The target was a DUF3846 domain-containing protein from Flavobacteriales.

Target sequence: MIARVKIDGNYLETLDSEGRKIARTYCKAMLLGNSSKIVIVQDGNYIEVLDQDLKKIARKFLKIDRFLGASGDTFSVQSGNYAETYNMECKQISRNYSK

Starting antibody Fv, numbered sequentially along each chain: VH: QVQLVQSGAEVKKPGASVKVSCKVSGYSITDSVIHWVRQAPGKGLEWMGGFDSKDGEAIYAQKFQGRVTMTEDTSTDTAYMELSSLRSEDTAVYYCATLGDIVVTSPDYVPWGQGTLVTVSS VL: QSVVTQPPSVSAAPGQKVTISCSGSSSKFRDWLFSWYQQLPGTAPKLLIYDDDDRPSGIPDRFSGSKSGTSATLGITGLQTGDEADYYCGTVSRYTPYVVFGGGTKLTVL

A model of the two together, with the target as the first chain:
């Protein structure tokens, strides 16, 4: 389980609750956030979901206004007047009006 | 299972238009950008354009600008490509596909349609 | 008008290795994402490699991808007669859904 994500130059690291490194990978994409299960990065207008080993799970062209957070195996973004929640395969699972 | 299922083959005369459909099943059409790619007999893949259903916007390859219209109907999860002023050079198999998007755990989520043969002959 | 260029054909014997190049004409391709597609006769293309060097599930590790600057390379080891196909590189912008395909490479397994 991911307790923390660390940026070290162009490298991304996942750490456990004891501060031990789970994984480290070269990553030029911008870190948006994480949950205990997934890491979310932004690469241009693509959103990319990584597991705790920093392996790619999914990558989706998805223009967002801002990142709202991640929880479990989901993440949420603001897109226009809507808050949208996606699963770890980047499929939308809910959408709520939120101006 | 995610699938892109296209409408059947068409035979058209020069000067006519054709509208090919691409029905998405297994997920919402708003979950991807649908691209249109054609392939003339014995030739390579040629990108025509893509439609981002979240934005309601199309981007077209310069070669097809002015002759192609790409639309979607989110209520039926169906994408459409219409090509006008057909010429014999437009004879090709037309594919819809999701390009650039990836689902590593489910590679079937980045599918190509089966293709639609459009034949333009006098 | 930016293009990517592939050799029209390559060939090798069963069990051998082959590489297929995809050379970009513009410096902008340094920041684009490369994919490789296999097209067997009479079928739709199938994704082999995405994000320059990653394989989707179900693609054997004898298929590999790499990128250097504006050029990408598909490697195929342990060639089988079933690998005879057309191979296309495709590249996408990181910022718009704009796509460029190479002209395709016919692989013959002798």
């Amino acid at each position: 389980m991911i307790a923390r994500v660390k940026i070290d130059g162009n490298y991304l690291e996942t750490l456990d609750s004891e501060g031990r490194k789970i994984a480290r990978t070269y990553c030029k994409a911008m870190l948006l956030g994480n949950s205990s299960k997934i890491v979310i990065v932004q690469d241009g207008n693509y959103i990319e979901v990584l597991d705790q080993d920093l392996k790619k799970i999914a990558r989706k062209f998805l223009k967002i206004d801002r990142f709202l957070g991640a929880s479990g195996d989901t993440f949420s973004v603001q897109s226009g007047n809507y808050a949208e929640t996606y699963n770890m395969e980047c499929k939308q699972i809910s959408r709520n009006y939120s101006k | 299972q995610v699938q892109l299922v296209q409408s059947g083959a068409e035979v058209k005369k020069p000067g006519a238009s054709v509208k090919v459909s691409c029905k998405v099943s297994g997920y919402s059409i708003t979950d991807s950008v649908i691209h249109w790619v054609r392939q003339a007999p014995g030739k390579g893949l040629e990108w025509m354009g893509g439609f981002d259903s979240k934005d309601g916007e199309a981007i077209y390859a310069q070669k097809f600008q002015g002759r192609v219209t790409m639309t979607e109907d989110t209520s039926t999860d169906t994408a459409y490509m219409e090509l006008s002023s057909l010429r014999s050079e437009d004879t090709a198999v037309y594919y819809c596909a999701t390009l650039g998007d990836i689902v590593v755990t489910s590679p079937d989520y980045v599918p190509w349609g089966q293709g639609t043969l459009v034949t333009v002959s006098s | 008008q930016s293009v990517v260029t592939q050799p029209p054909s390559v060939s090798a014997a069963p069990g051998q290795k082959v590489t297929i190049s995809c050379s970009g004409s513009s410096s902008k391709f340094r920041d684009w994402l490369f994919s490789w597609y296999q097209q067997l006769p009479g079928t739709a293309p199938k994704l082999l490699i995405y994000d320059d060097d990653d394989r989707p599930s179900g693609i054997p590790d004898r298929f590999s991808g790499s990128k250097s600057g504006t050029s990408a390379t598909l490697g195929i080891t342990g060639l089988q007669t079933g690998d005879e196909a057309d191979y296309y590189c495709g590249t996408v912008s990181r910022y718009t859904p704009y796509v460029v395909f190479g002209g395709g490479t016919k692989l013959t397994v002798l």

All structures and binding effects were computed, not measured.

## Trial 1

The binder with VH D55Q and I102D was predicted to underperform the parent sequence. It had no reliable pose. D55 had formed a salt bridge with target K63, which neutral glutamine cannot replace, while I102 had made a backbone hydrogen bond with target R59.

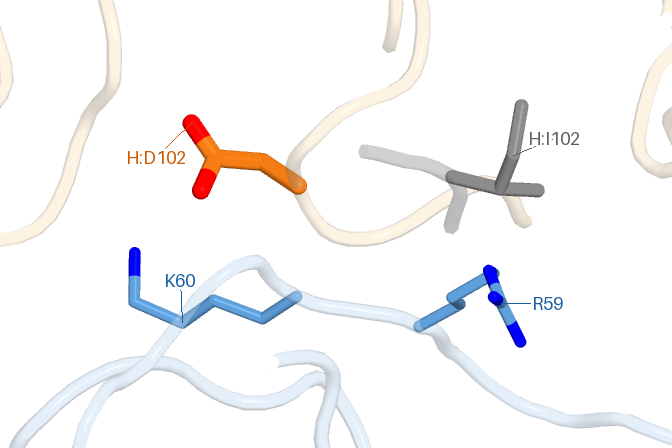
VH I102D overlaid on the parent pose near target R59 and K60, with the old side chain gray, the new one orange and target residues blue. Each close-up shows one of several predicted models, with close polar atoms joined by dashes; only those that persist from model to model count as bonds in the text.

## Trial 2

Introducing VL L33Y and S93M was predicted to lower binding. Both original residues had grazed target Y46, and L33 also target R59. The larger replacements may have crowded this patch, but the variant could not be placed reliably.

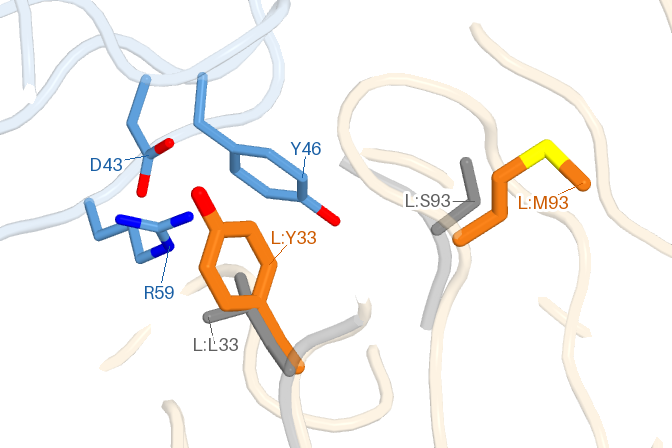
VL L33Y and S93M overlaid on the parent pose near target D43, Y46 and R59.

## Trial 3

VH D31N and G100E decreased predicted affinity, leaving the binding mode uncertain. D31 had hydrogen-bonded to target K60 through its backbone, and G100 had brushed target Y46 and R59. Losing an acid near lysine could have hurt, as could putting a long, charged side chain in glycine's place.

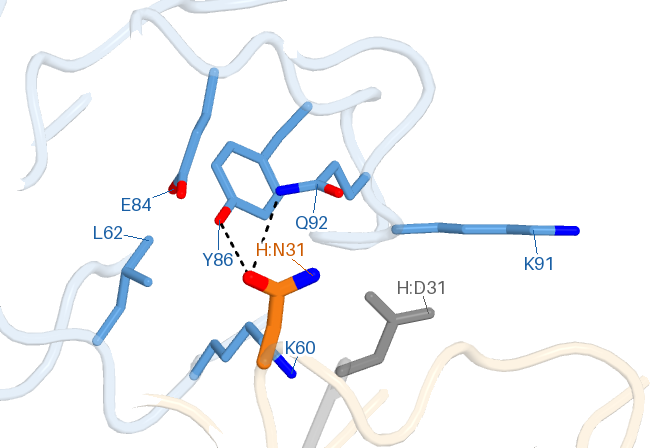
VH D31N near target K60, L62 and Y86.

## Trial 4

VH Y27F with VL D54W was likely a setback, according to the prediction. No dependable pose emerged. Y27 had only skimmed target K91, whereas D54 had formed a salt bridge with target K56, making that lost charge the more plausible cause.

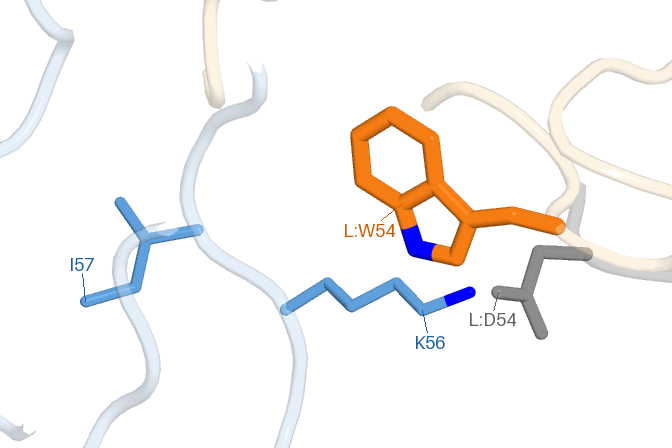
VL D54W overlaid on the parent pose near target K56 and I57.

## Trial 5

VH D52Y and VL Y95T rendered the binder far more potent in the model. In CDR-H2, D52 had hardly reached target F61 and K63. Tyrosine packed against both and hydrogen-bonded to the K63 backbone, its ring suiting a phenylalanine and the hydrocarbon stem of a lysine. In CDR-L3, T95 gave up packing on target G44 but kept the backbone bond to target N45. VH S32 also gained a hydrogen bond to target K60. Both mutations were carried forward.

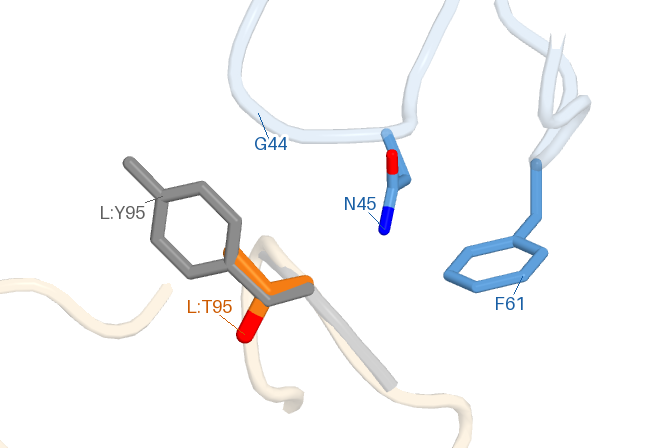
VL Y95T near target G44, N45 and F61.

## Trial 6

Next came VH G100N and VL V92L, which helped predicted binding. In CDR-H3, N100 kept the backbone bond that glycine now made to target R59, packed against target Y46 and F61, and hydrogen-bonded to Y46. A compact amide appeared to suit this aromatic patch, while L92 remained peripheral. VH D101 also gained a salt bridge with target K60, and VL L33 settled against target Y46. Both mutations joined the parent sequence.

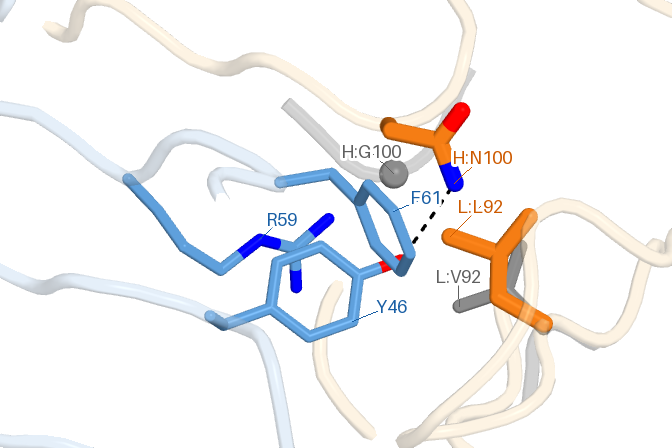
VH G100N and VL V92L near target Y46, R59 and F61.

## Trial 7

The binder with VL L33E and P97R fell far below the parent sequence in predicted binding. L33 had packed against target Y46, and P97 against target F61. Charged replacements probably suited these aromatic contacts poorly, though no trustworthy pose was found.

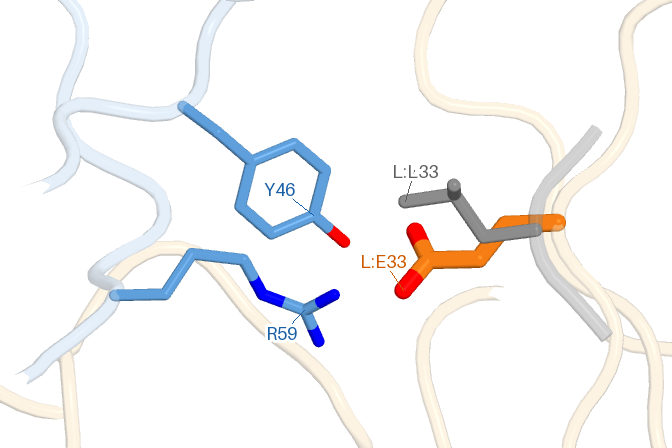
VL L33E overlaid on the parent pose near target Y46 and R59.

## Trial 8

Introducing VH Y52D and N100G was predicted to lower binding sharply. These reversions removed the side chains that packed against target F61, K63 and Y46. The pose became uncertain, suggesting that at least one was an anchor.

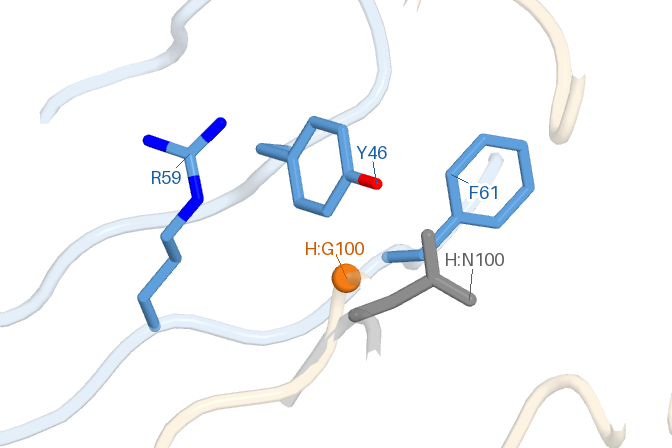
VH N100G near target Y46, R59 and F61.

## Trial 9

VH D31S and D55R greatly decreased computed affinity, and the complex could not be modelled with confidence. In the parent sequence, these aspartates formed salt bridges with target K60 and K63, respectively. Serine removed one charge and arginine reversed the other, probably a poor match for two lysines.

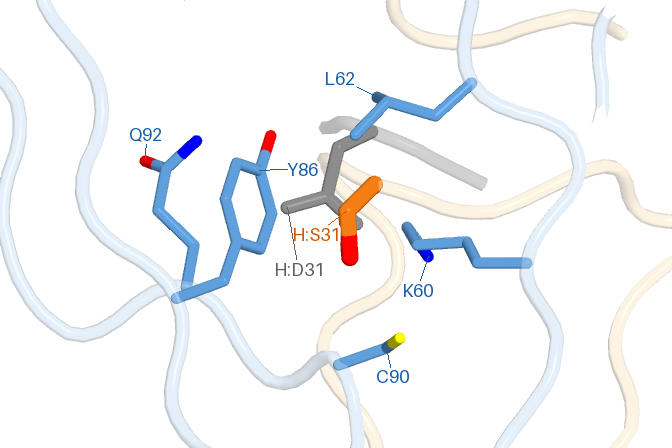
VH D31S overlaid on the parent pose near target K60, L62 and Y86.

## Trial 10

VH K54T with I102P was likely a major setback, with no reliable pose predicted. K54 had packed on target L62, hydrogen-bonded to target S79 and formed a salt bridge with target E84. Threonine lacks that reach and charge. Proline, having no amide hydrogen, may also have disrupted the backbone pairing of I102 with target R59.

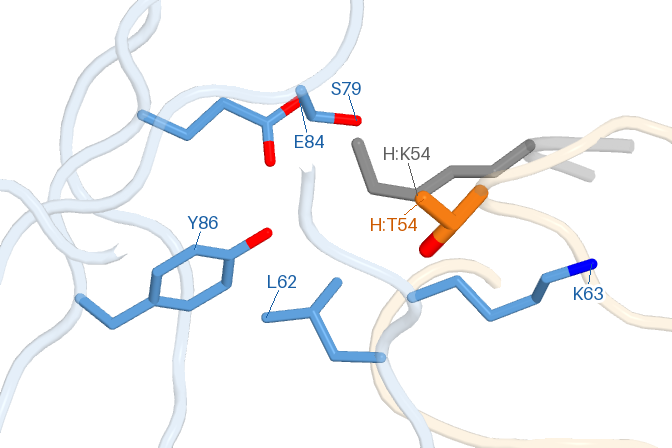
VH K54T near target L62, S79 and E84.

## Trial 11

VH Y27V and Y52F rendered the binder less potent in the model. V27 lost the hydrogen bond that Y27 by then made to target K60. F52 still packed on target F61 but lost both contacts with target K63, suggesting a role for the tyrosine hydroxyl. The contacts of VH S32 with target K60 and VH V33 with target F61 also disappeared.

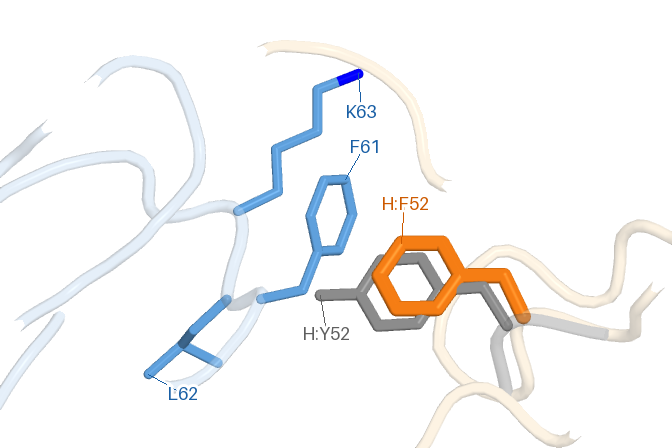
VH Y52F near target F61, L62 and K63.

## Trial 12

VH I102V and VL T96I came next and left predicted binding about the same. V102 lost packing on target R59 but preserved the backbone bond, while VL position 96 stayed at the fringe of target F61. VH Y27 lost its bond to target K60, so that bond seemed dispensable. The parent sequence was retained.

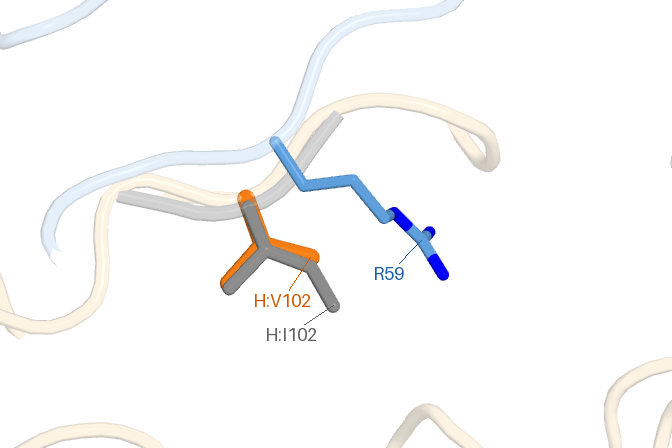
VH I102V beside target R59.

## Trial 13

The binder with VH D101E and V103R was predicted to underperform the parent sequence. E101 kept the packing and salt bridge with target K60 but lost the hydrogen bond to the target F61 backbone, perhaps because it was too long. R103 still packed on target E89 and bonded to its backbone, without forming a salt bridge. VH N100 gained a backbone bond with target F61, while VH Y27 lost its bond to target K60.

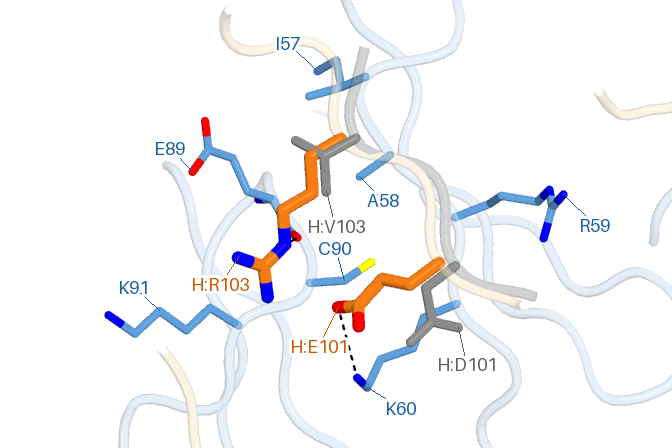
VH V103R and D101E near target R59, K60 and E89.

## Trial 14

Introducing VH Y52D and K54G was expected to weaken binding greatly. D52 only grazed target F61 and K63, and G54 lost the lysine's hold on target L62, S79 and E84. VH S32 also lost its bond to target K60. Stripping two large side chains from CDR-H2 probably loosened that whole edge.

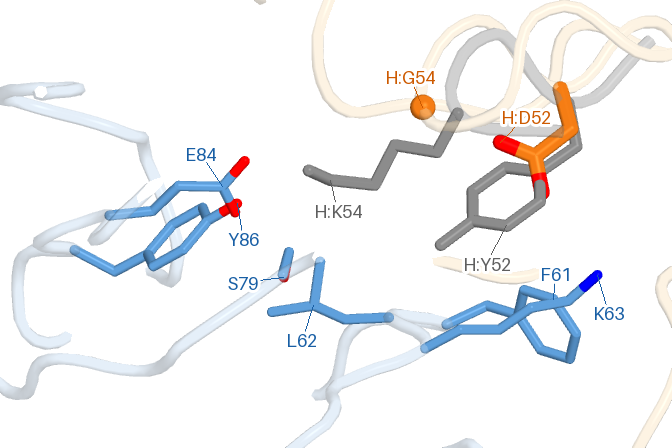
VH Y52D and K54G near target F61, L62, K63, S79 and E84.

## Trial 15

VH Y52D and VL T95N greatly decreased predicted affinity. N95 kept the backbone bond to target N45, as tyrosine and threonine had. D52 retained just a glancing contact with target F61, making the missing tyrosine the likelier cause, although it was not tested alone.

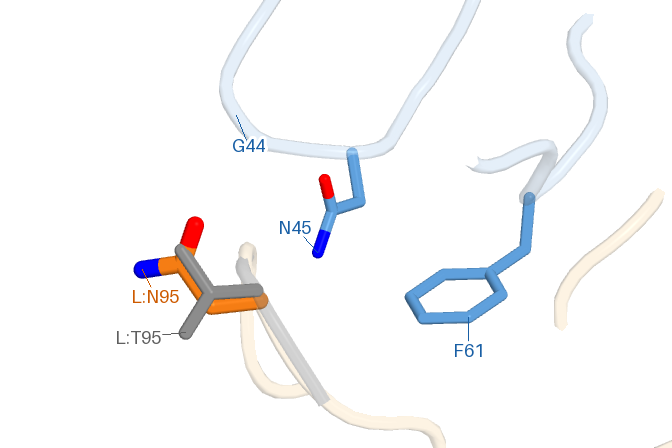
VL T95N near target G44, N45 and F61.

## Trial 16

VL D51G with R94K was likely an improvement, by the prediction. K94 preserved arginine's packing and salt bridge with target D43 and its backbone bond with target N45, and added packing on target Y46. G51 gave up salt bridges with target K56 and R59, along with R59 packing, but removed an acid close to target E48. Packing of VH I102 on target R59 and VL P97 on target F61 was also lost. Reduced repulsion or the new Y46 contact may have compensated, but the contacts did not fully explain the gain. Both mutations were carried forward.

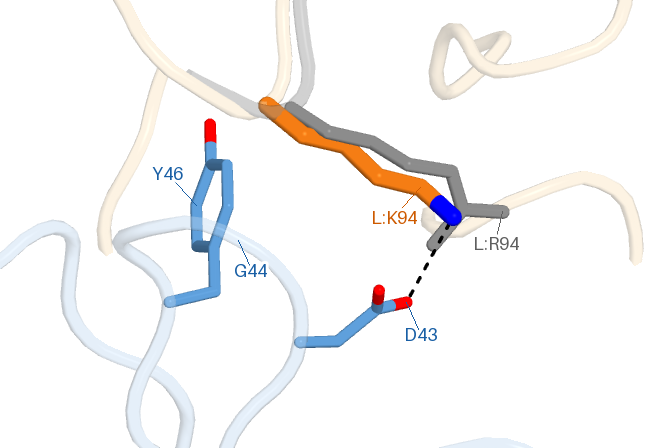
VL R94K near target D43, G44 and Y46.

## Trial 17

VL Y50Q and K94Y rendered the binder far less potent in the model, with no credible pose. Framework residue Y50 had only brushed target K56 and R59. Tyrosine at 94 could not replace the salt bridge with target D43, probably the greater loss.

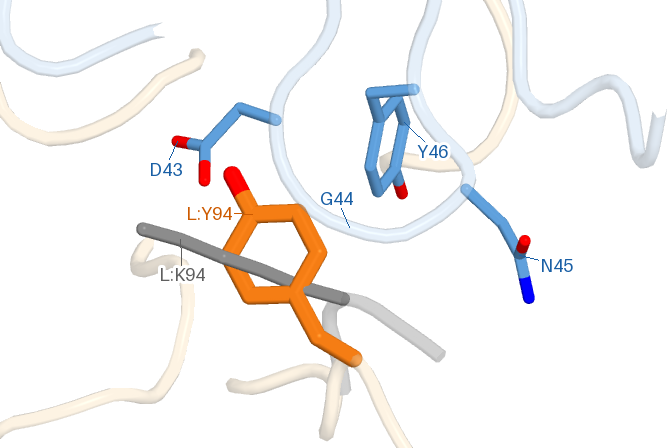
VL K94Y overlaid on the parent pose near target D43, N45 and Y46.

## Trial 18

VH D31G and Y52L hurt predicted binding badly and left the pose unresolved. Glycine removed the side chain that packed and paired with target K60. Leucine lacked the ring and hydroxyl that had presumably held Y52 against target F61 and K63.

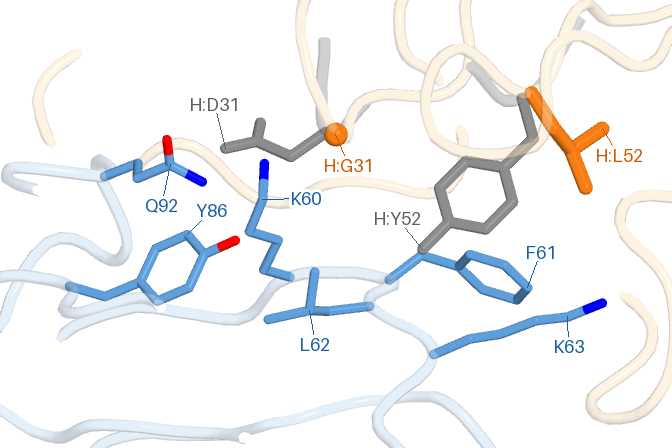
VH D31G and Y52L overlaid on the parent pose near target K60, F61 and K63.

## What the target wants

The best design came from trial 16 and carried VH D52Y and G100N with VL D51G, V92L, R94K and Y95T. It had a confidently modelled interface and was predicted to bind far better than the start.

Final sequence: VH: QVQLVQSGAEVKKPGASVKVSCKVSGYSITDSVIHWVRQAPGKGLEWMGGFYSKDGEAIYAQKFQGRVTMTEDTSTDTAYMELSSLRSEDTAVYYCATLNDIVVTSPDYVPWGQGTLVTVSS VL: QSVVTQPPSVSAAPGQKVTISCSGSSSKFRDWLFSWYQQLPGTAPKLLIYGDDDRPSGIPDRFSGSKSGTSATLGITGLQTGDEADYYCGTLSKTTPYVVFGGGTKLTVL

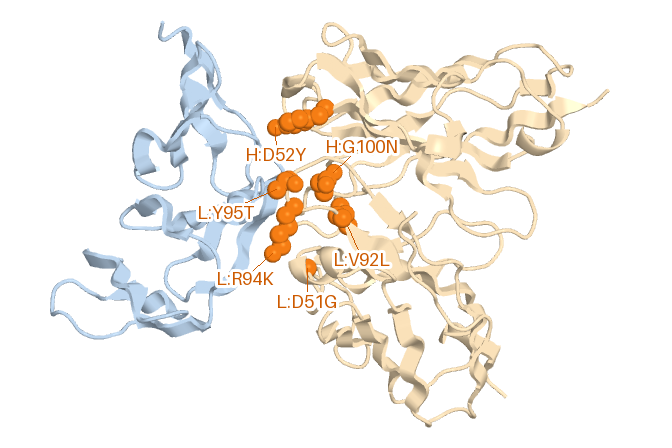
The final complex, with the target pale blue, the binder pale orange and side chains that differ from the start as orange spheres.

Because mutations came in pairs, preferences at single positions remained inferences. The predictions favored tyrosine at VH 52 against target F61 and K63, asparagine at VH 100 against target Y46 and F61, and nonpolar packing from VL L33 on target Y46.

Around that center, they favored complementary charges: aspartates at VH 31 and 101 for target K60, at VH 55 for target K63 and at VL 54 for target K56, with lysines at VH 54 for target E84 and VL 94 for target D43. Backbone bonds from VH 102 and 104 to target R59 and I57, and from VL 94 and 95 to target N45, completed the interface. VH 102 accepted isoleucine or valine, and VL 51 did not need its acid.

The predictions argued against replacing VH Y52, removing or reversing those paired charges, putting proline at VH 102, and placing long, charged side chains against target Y46 and F61 at VH 100, VL 33 or VL 97.